Mutating a nanobody against a Prevotellaceae DUF6794 protein

The starting design is a 117-residue nanobody that lies against a mostly helical surface of its target, a DUF6794 domain-containing protein from Prevotellaceae. All structures and binding effects here are computed, and none has been measured.

Target sequence: MARCPKTAAEAFKRLDKRLSEGEKKAIRDAEDMVEFHFSLGLWIRNYWIHTGERENLESLLKDVGEPEFLIGDMASSAILDAYQKHLKE

Starting nanobody: QVQLQESGGGLVEAGGSLRLSCLGSGLTSSYEAFGWFRQAPGKEREFVASIEVSTGNTNYADSVKGRFTISRDNAKNTVYLQMSSLKPEDTAVYYCAGIDEQFRIVWGQGTQVTVSS

Backbone model:
């Protein structure tokens, strides 16, 4: 399986698997995501964004409704914000 | 359980300087990144600065850019916040934070910084 997921569904499935129920609740209920961008965002950058799998990242960004050109912190923040939205549904 | 210990806080005059230290400890001391946050009375905790261990990349809140410098001593598992040109609005409890190997935040207990006018 590619390191960077190509779809929101796969990305969120991997995040669901990594996070405890308490952690998901904290993300869902957070008014300010800065601590998660600091912590979980670093993991996303290390393993999904900085891997060189640009085509997969572009597909994922498109699937979450964000510009395909996002990189670094902006890309990880976009993915995490989409995940928070997903947890609220 | 706290495995980070801040030190170096205190009272300082406006325009002055102060250096905070944060010592990481424990059986495994591998951190992915370190950061400093601060909380003034009646306010939410806010980000101040961060440093990624593997790259050395740093990031700063706009309110402290040019005045604060985060650094790390690789040999001592210690992170520092050098604060210069201090202002009364920098008064807060300053917390060290570390990101562990599971990419979770480990918080210190905090150190008080008070900047008098």
């Amino acid at each position: 399986m590619a390191r960077c997921p190509k779809t929101a569904a796969e990305a969120f499935k991997r995040l669901d698997k990594r996070l405890s129920e308490g952690e998901k609740k904290a993300i869902r209920d957070a008014e300010d995501m800065v601590e998660f961008h600091f912590s979980l965002g670093l993991w996303i950058r290390n393993y999904w964004i900085h891997t060189g799998e640009r085509e997969n990242l572009e597909s994922l960004l498109k699937d979450v409704g964000e510009p395909e050109f996002l990189i670094g912190d902006m890309a990880s923040s976009a993915i995490l914000d989409a995940y928070q939205k997903h947890l609220k549904e | 359980q706290v495995q980070l210990q801040e030190s170096g806080g205190g009272l300082v005059e406006a325009g002055g300087s102060l250096r905070l230290s944060c010592l990481g400890s424990g059986l495994t001391s591998s951190y992915e990144a370190f950061g400093w946050f601060r909380q003034a009375p009646g306010k939410e905790r806010e980000f101040v600065a961060s440093i990624e261990v593997s790259t050395g990349n740093t990031n700063y809140a706009d309110s402290v850019k040019g005045r604060f410098t985060i650094s790390r001593d690789n040999a001592k598992n210690t992170v520092y916040l050098q604060m210069s040109s201090l202002k009364p609005e920098d008064t807060a409890v300053y917390y060290c934070a570390g990101i562990d190997e599971q990419f979770r935040i480990v918080w210190g207990q905090g150190t008080q910084v008070t900047v008098s006018s």

Numbering is sequential along each chain, without an antibody scheme. The binder's CDR3 supplies much of the interface: Ile99 and Ile105 rest on target Phe38 and Ser39, Phe103 meets target Leu42, Trp43 and Tyr47, and Arg104 pairs with target Glu23. CDR2 and the framework add contacts, including a salt bridge from binder Arg45 to target Glu35. Each variant is made from and compared with the best design so far, called the reference.

1. Phe103Ser, in CDR3, is predicted to be very harmful. The phenyl ring covers target Leu42, Trp43 and Tyr47, whereas the serine variant cannot be placed reliably. A small polar side chain probably leaves this hydrophobic patch unfilled.

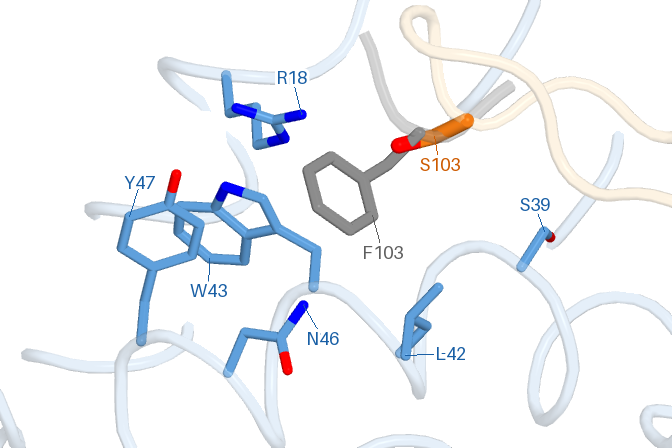
Phe103Ser near target Leu42, Trp43 and Tyr47, with the old side chain gray, the new one orange and target residues blue. In every panel, a dashed line is a polar contact in that particular model; a bond that most other predictions lack is treated as absent in the text.

2. With Ile105Gln, also in CDR3, predicted binding is much weaker. Isoleucine fits against target Glu35, Phe38 and Ser39; with glutamine, no dependable binding mode emerges. A flexible amide is likely a poor substitute for branched hydrocarbon beside the target's phenyl ring.

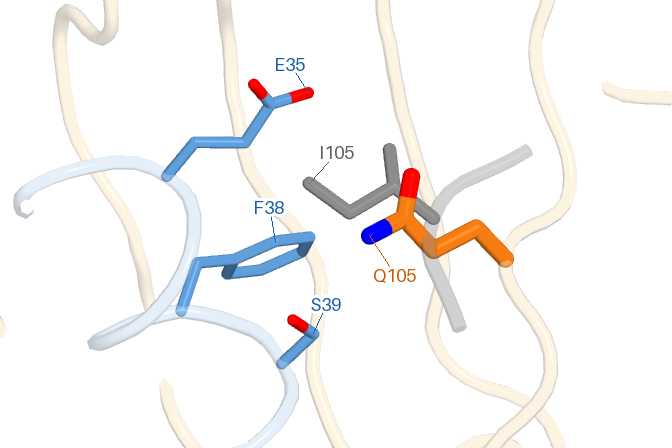
Ile105Gln beside target Glu35, Phe38 and Ser39.

3. Arg104Trp scores far below the reference. This CDR3 arginine lies along target Glu23 and forms a salt bridge with it, which a neutral indole cannot do. The variant's position is uncertain, and losing the charge pair is a plausible cause.

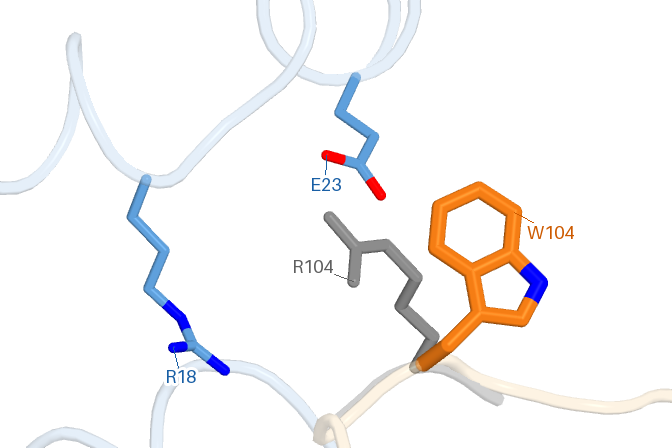
Arg104Trp with target Arg18 and Glu23.

4. Gly35Asp in CDR1 and Ile99Asp in CDR3 together rank far lower. Gly35 grazes target Phe38, Ile99 sits against Phe38 and Ser39, and the variant has no reliable placement. Burying carboxylates by an aromatic ring should be costly, though either mutation could be responsible.

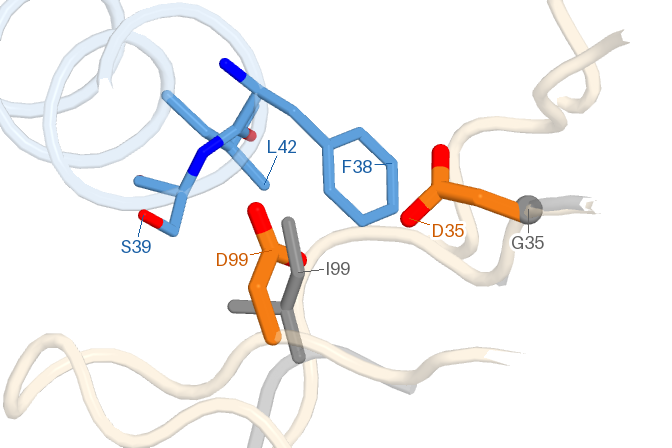
Ile99Asp and Gly35Asp, overlaid on the earlier design's pose, with target Phe38, Ser39 and Leu42.

5. The CDR3 pair Asp100Asn and Phe103Tyr is predicted to be helpful and becomes the reference. Tyrosine keeps the ring contacts with target Leu42, Trp43 and Tyr47 and adds a hydrogen bond to target Asn46. Framework Phe37 and Phe47 also gain contacts, with target Glu35 and Val34 respectively. Position 100 makes no lasting contact in either form, but removing its charge could suit this acidic target, so the credit cannot be assigned.

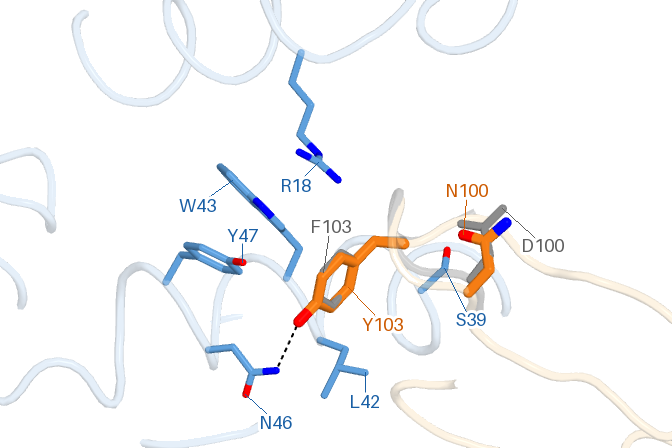
Phe103Tyr, made with Asp100Asn, near target Leu42, Trp43, Asn46 and Tyr47.

6. Predicted binding is far weaker for Phe34Tyr in CDR1 combined with Tyr103Val. Phe34 only brushes target Phe38, while Tyr103 spans the hydrophobic patch and bonds to target Asn46. The variant finds no convincing orientation. Valine is probably too short, although the CDR1 mutation may contribute.

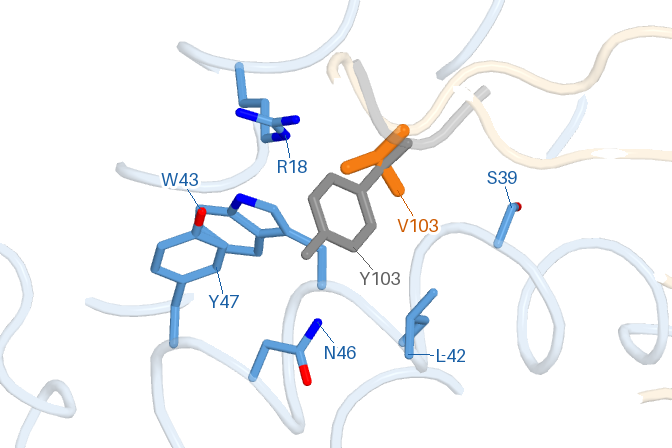
Tyr103Val with target Leu42, Trp43, Asn46 and Tyr47.

7. Gln102Trp, in CDR3, is predicted to be harmless, ranking about level with the reference, and is not kept. Both residues hydrogen-bond to target Arg18 through the backbone, which would explain why such different side chains serve equally.

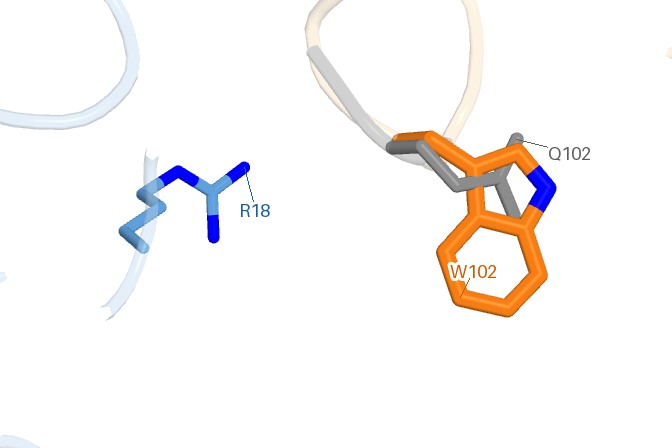
Gln102Trp beside target Arg18.

8. Asn59Asp, in CDR2, scores about the same as the reference, which stays in place. A hydrogen bond to target Asp73 gives way to two neighboring negative charges. That looks unfavorable, so the lack of a penalty suggests this contact matters little.

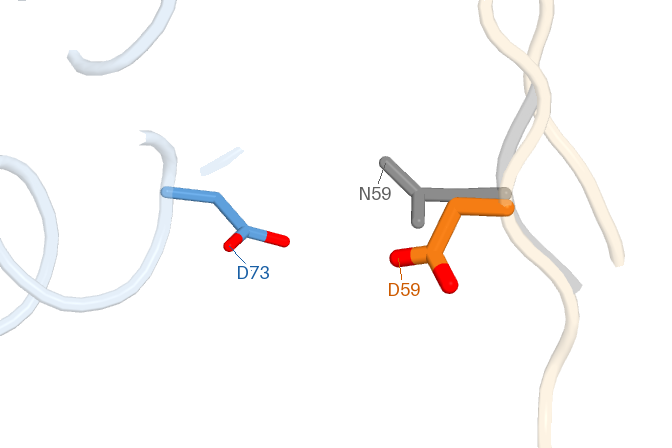
Asn59Asp beside target Asp73.

9. With Ile99Val, predicted binding is stronger, and the mutation is carried forward. In the reference, isoleucine touches target Phe38, Ser39 and Leu42; valine keeps the first two, and binder Asn59 loses its bond to target Asp73. The contacts do not explain the gain. Perhaps one carbon fewer eases a tight fit.

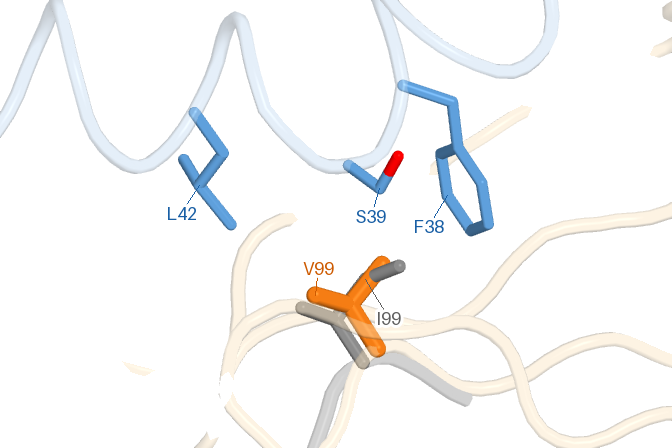
Ile99Val against target Phe38, Ser39 and Leu42.

10. Glu52Leu in CDR2 with Arg104Tyr ranks much lower. Leucine retains the contact with target Leu42 but gives up a salt bridge to target Arg45, along with an unfavorable approach to target Asp73. Tyrosine lies against target Glu23 and hydrogen-bonds to it in place of the charge pair. The binder shifts, and either lost salt bridge could account for the drop.

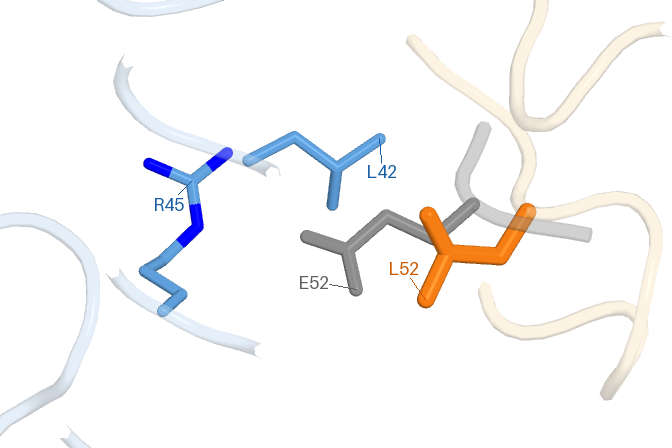
Glu52Leu with target Leu42 and Arg45.

11. Val99Pro plus Tyr103Pro is predicted to be severely harmful. The valine contacts target Phe38 and Ser39 and the tyrosine covers the patch around target Trp43, but the double proline variant cannot be positioned with confidence. Prolines restrict the backbone and may distort CDR3, besides removing its aromatic anchor.

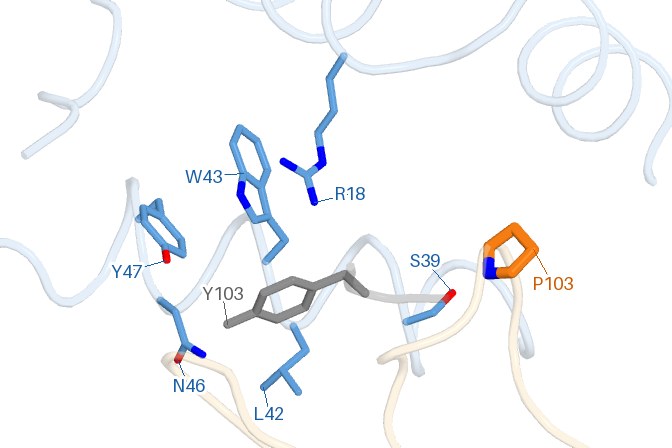
Tyr103Pro, overlaid on the earlier design's pose, with target Leu42, Trp43, Asn46 and Tyr47.

12. Ile105Phe scores far below the reference. The ring meets the same target residues, Glu35, Phe38 and Ser39, but the framework contacts rearrange. Binder Arg45 loses its salt bridge to target Glu35, which instead hydrogen-bonds to binder Trp107, and binder Phe37 replaces Phe47 against target Val34. The extra bulk seems to disturb its neighbors, so hydrophobicity alone is apparently insufficient.

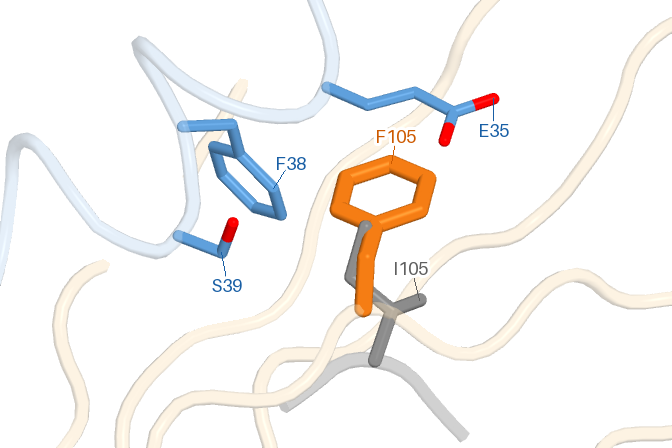
Ile105Phe against target Glu35, Phe38 and Ser39.

13. Ser50Arg in CDR2 and Tyr103His give much weaker predicted binding. Arginine preserves serine's contact with target Phe38 and gains a salt bridge to target Asp73, but approaches the positive target Arg45. Histidine still touches target Leu42 and Trp43 and bonds to target Arg18, while losing Tyr47 and Asn46. Repulsion, reduced coverage or both may outweigh the new bonds.

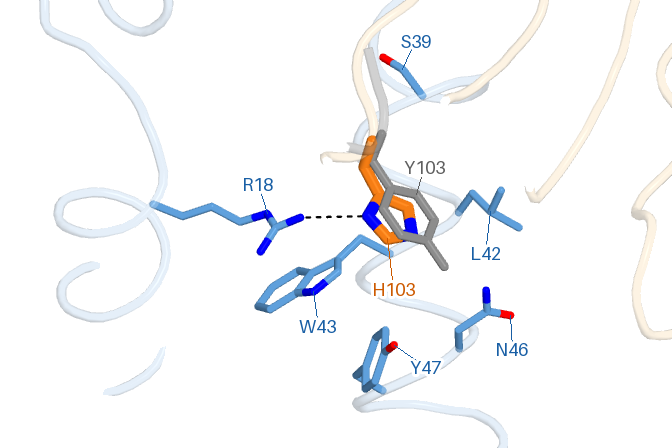
Tyr103His with target Arg18, Leu42, Trp43, Asn46 and Tyr47.

14. Phe34Pro with Tyr103Phe ranks far lower. Position 34 remains marginal to target Phe38, and Phe103 keeps the hydrophobic contacts without the bond to target Asn46. The binder moves, and its Arg45 parts from target Glu35. Since the starting design accommodates Phe103, structural disruption by proline is a reasonable suspect, but it is not tested alone.

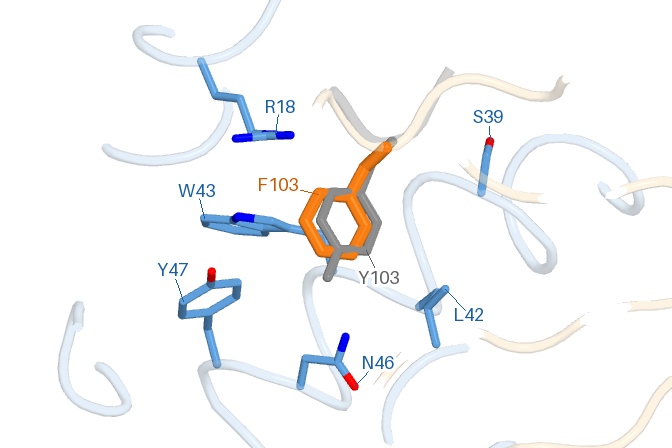
Tyr103Phe with target Leu42, Trp43, Asn46 and Tyr47.

15. Tyr103Val and Arg104Met are together predicted to be very harmful. They remove both the ring on the hydrophobic patch and the charge facing target Glu23, and no trustworthy complex results. This agrees with earlier losses at both positions without separating their effects.

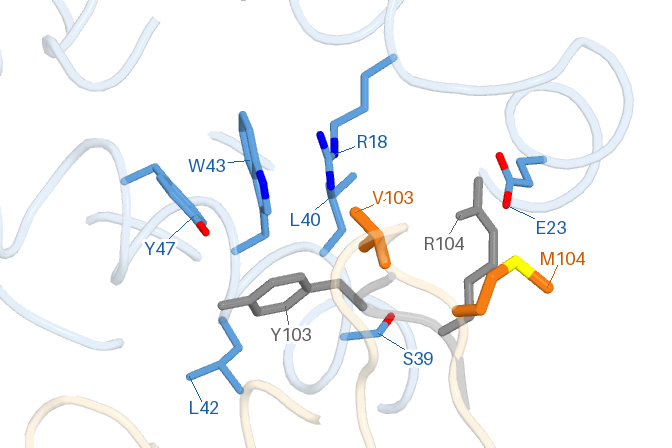
Tyr103Val and Arg104Met with target Glu23, Leu42, Trp43 and Tyr47.

16. Ala33Gly, in CDR1, scores above the reference and replaces it. Alanine lightly touches target Phe38 and Leu42, glycine only Leu42. The new contacts appear in CDR2: Glu52 hydrogen-bonds to target His50, Ser54 bonds to target Asn46, and Thr55 settles against His50. Removing the methyl group may give that loop room or freedom to approach.

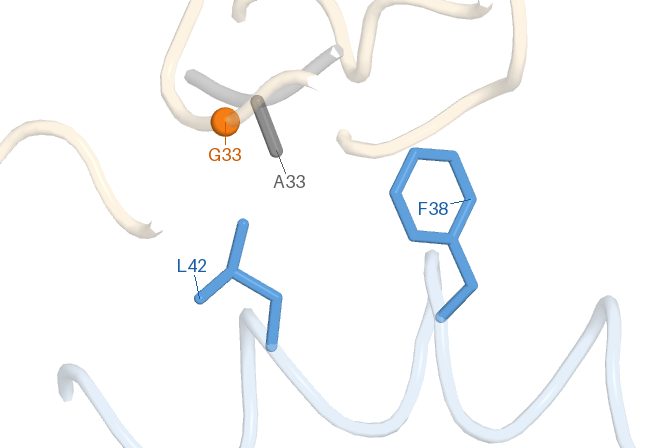
Ala33Gly near target Phe38 and Leu42.

17. For Ser54Phe in CDR2 with Ile105Gln, predicted binding is much weaker. Phenylalanine trades the hydrogen bond to target Asn46 for surface contact with Asn46 and His50. Glutamine bonds to target Ser39 and the backbone of target Glu35, but leaves Phe38. Given its effect alone in variant 2, it probably contributes, with polar bonds failing to replace nonpolar contact.

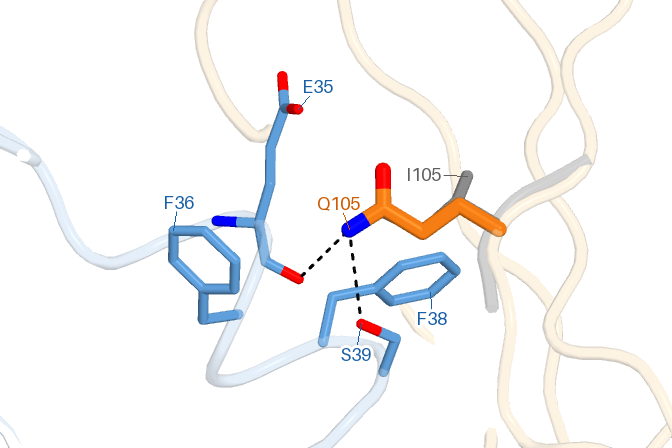
Ile105Gln with target Glu35, Phe38 and Ser39.

18. Gly33Val with Val99Leu scores far below the reference. Gly33 skims target Leu42, and Val99 in this reference contacts target Phe38, Ser39 and Leu42. Enlarging both leaves the binding mode unresolved. Crowding is a likely explanation, as each position has favored a smaller residue.

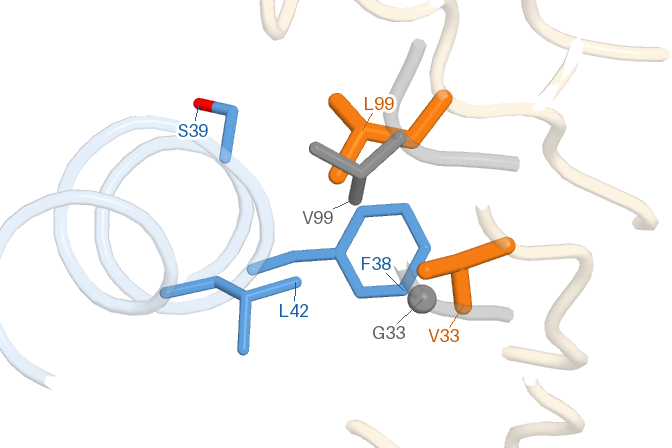
Val99Leu and Gly33Val with target Phe38, Ser39 and Leu42.

19. Glu52Pro and Ile105Arg rank far lower, and the reference stands. Proline removes the carboxylate that engages target Arg45 and His50, while arginine puts a long, charged chain where isoleucine meets target Phe38. The variant has no credible placement, and either mutation might be enough.

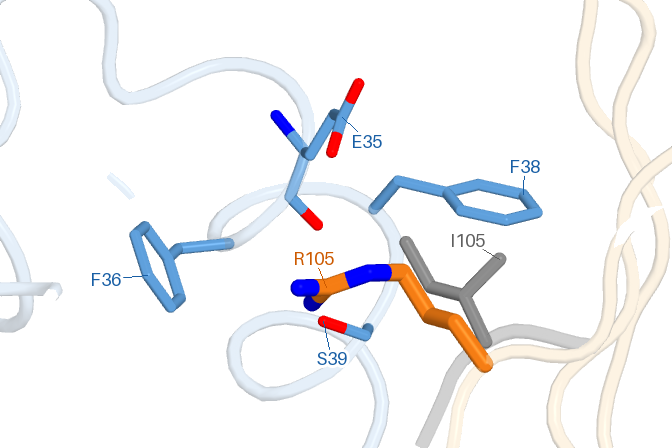
Ile105Arg, overlaid on the earlier design's pose, with target Glu35, Phe38 and Ser39.

The best design overall is variant 16, carrying Ala33Gly, Ile99Val, Asp100Asn and Phe103Tyr. It ranks far higher than the start, and its interface is predicted with confidence.

Final sequence: QVQLQESGGGLVEAGGSLRLSCLGSGLTSSYEGFGWFRQAPGKEREFVASIEVSTGNTNYADSVKGRFTISRDNAKNTVYLQMSSLKPEDTAVYYCAGVNEQYRIVWGQGTQVTVSS

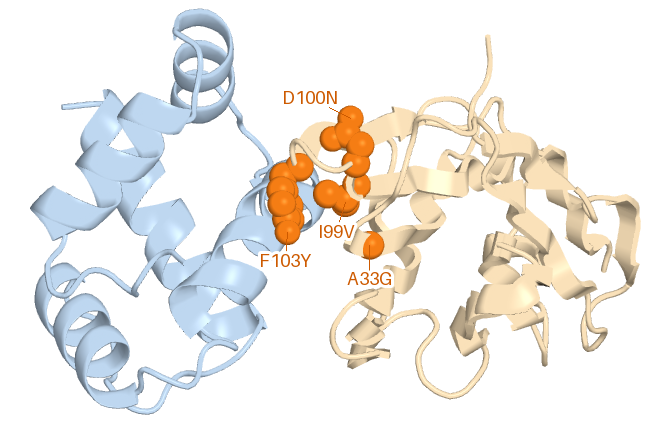
The final complex, with the target pale blue, the binder pale orange and side chains that differ from the start as orange spheres.

The predictions favor a close nonpolar fit around target Phe38 and Leu42, with glycine at binder position 33, valine at 99 and isoleucine at 105. They favor an aromatic ring at 103 over target Leu42, Trp43 and Tyr47, with tyrosine also reaching Asn46. Around this core, the best design pairs binder Arg104 with target Glu23, binder Arg45 with target Glu35, and binder Glu52 with target Arg45; only the first is tested by a single mutation. Binder positions 59 and 102 tolerate the substitutions tried. The predictions argue against adding bulk or polar groups beside target Phe38, shrinking the ring at 103, giving up the salt bridges, or introducing prolines, although the last always come with a second mutation.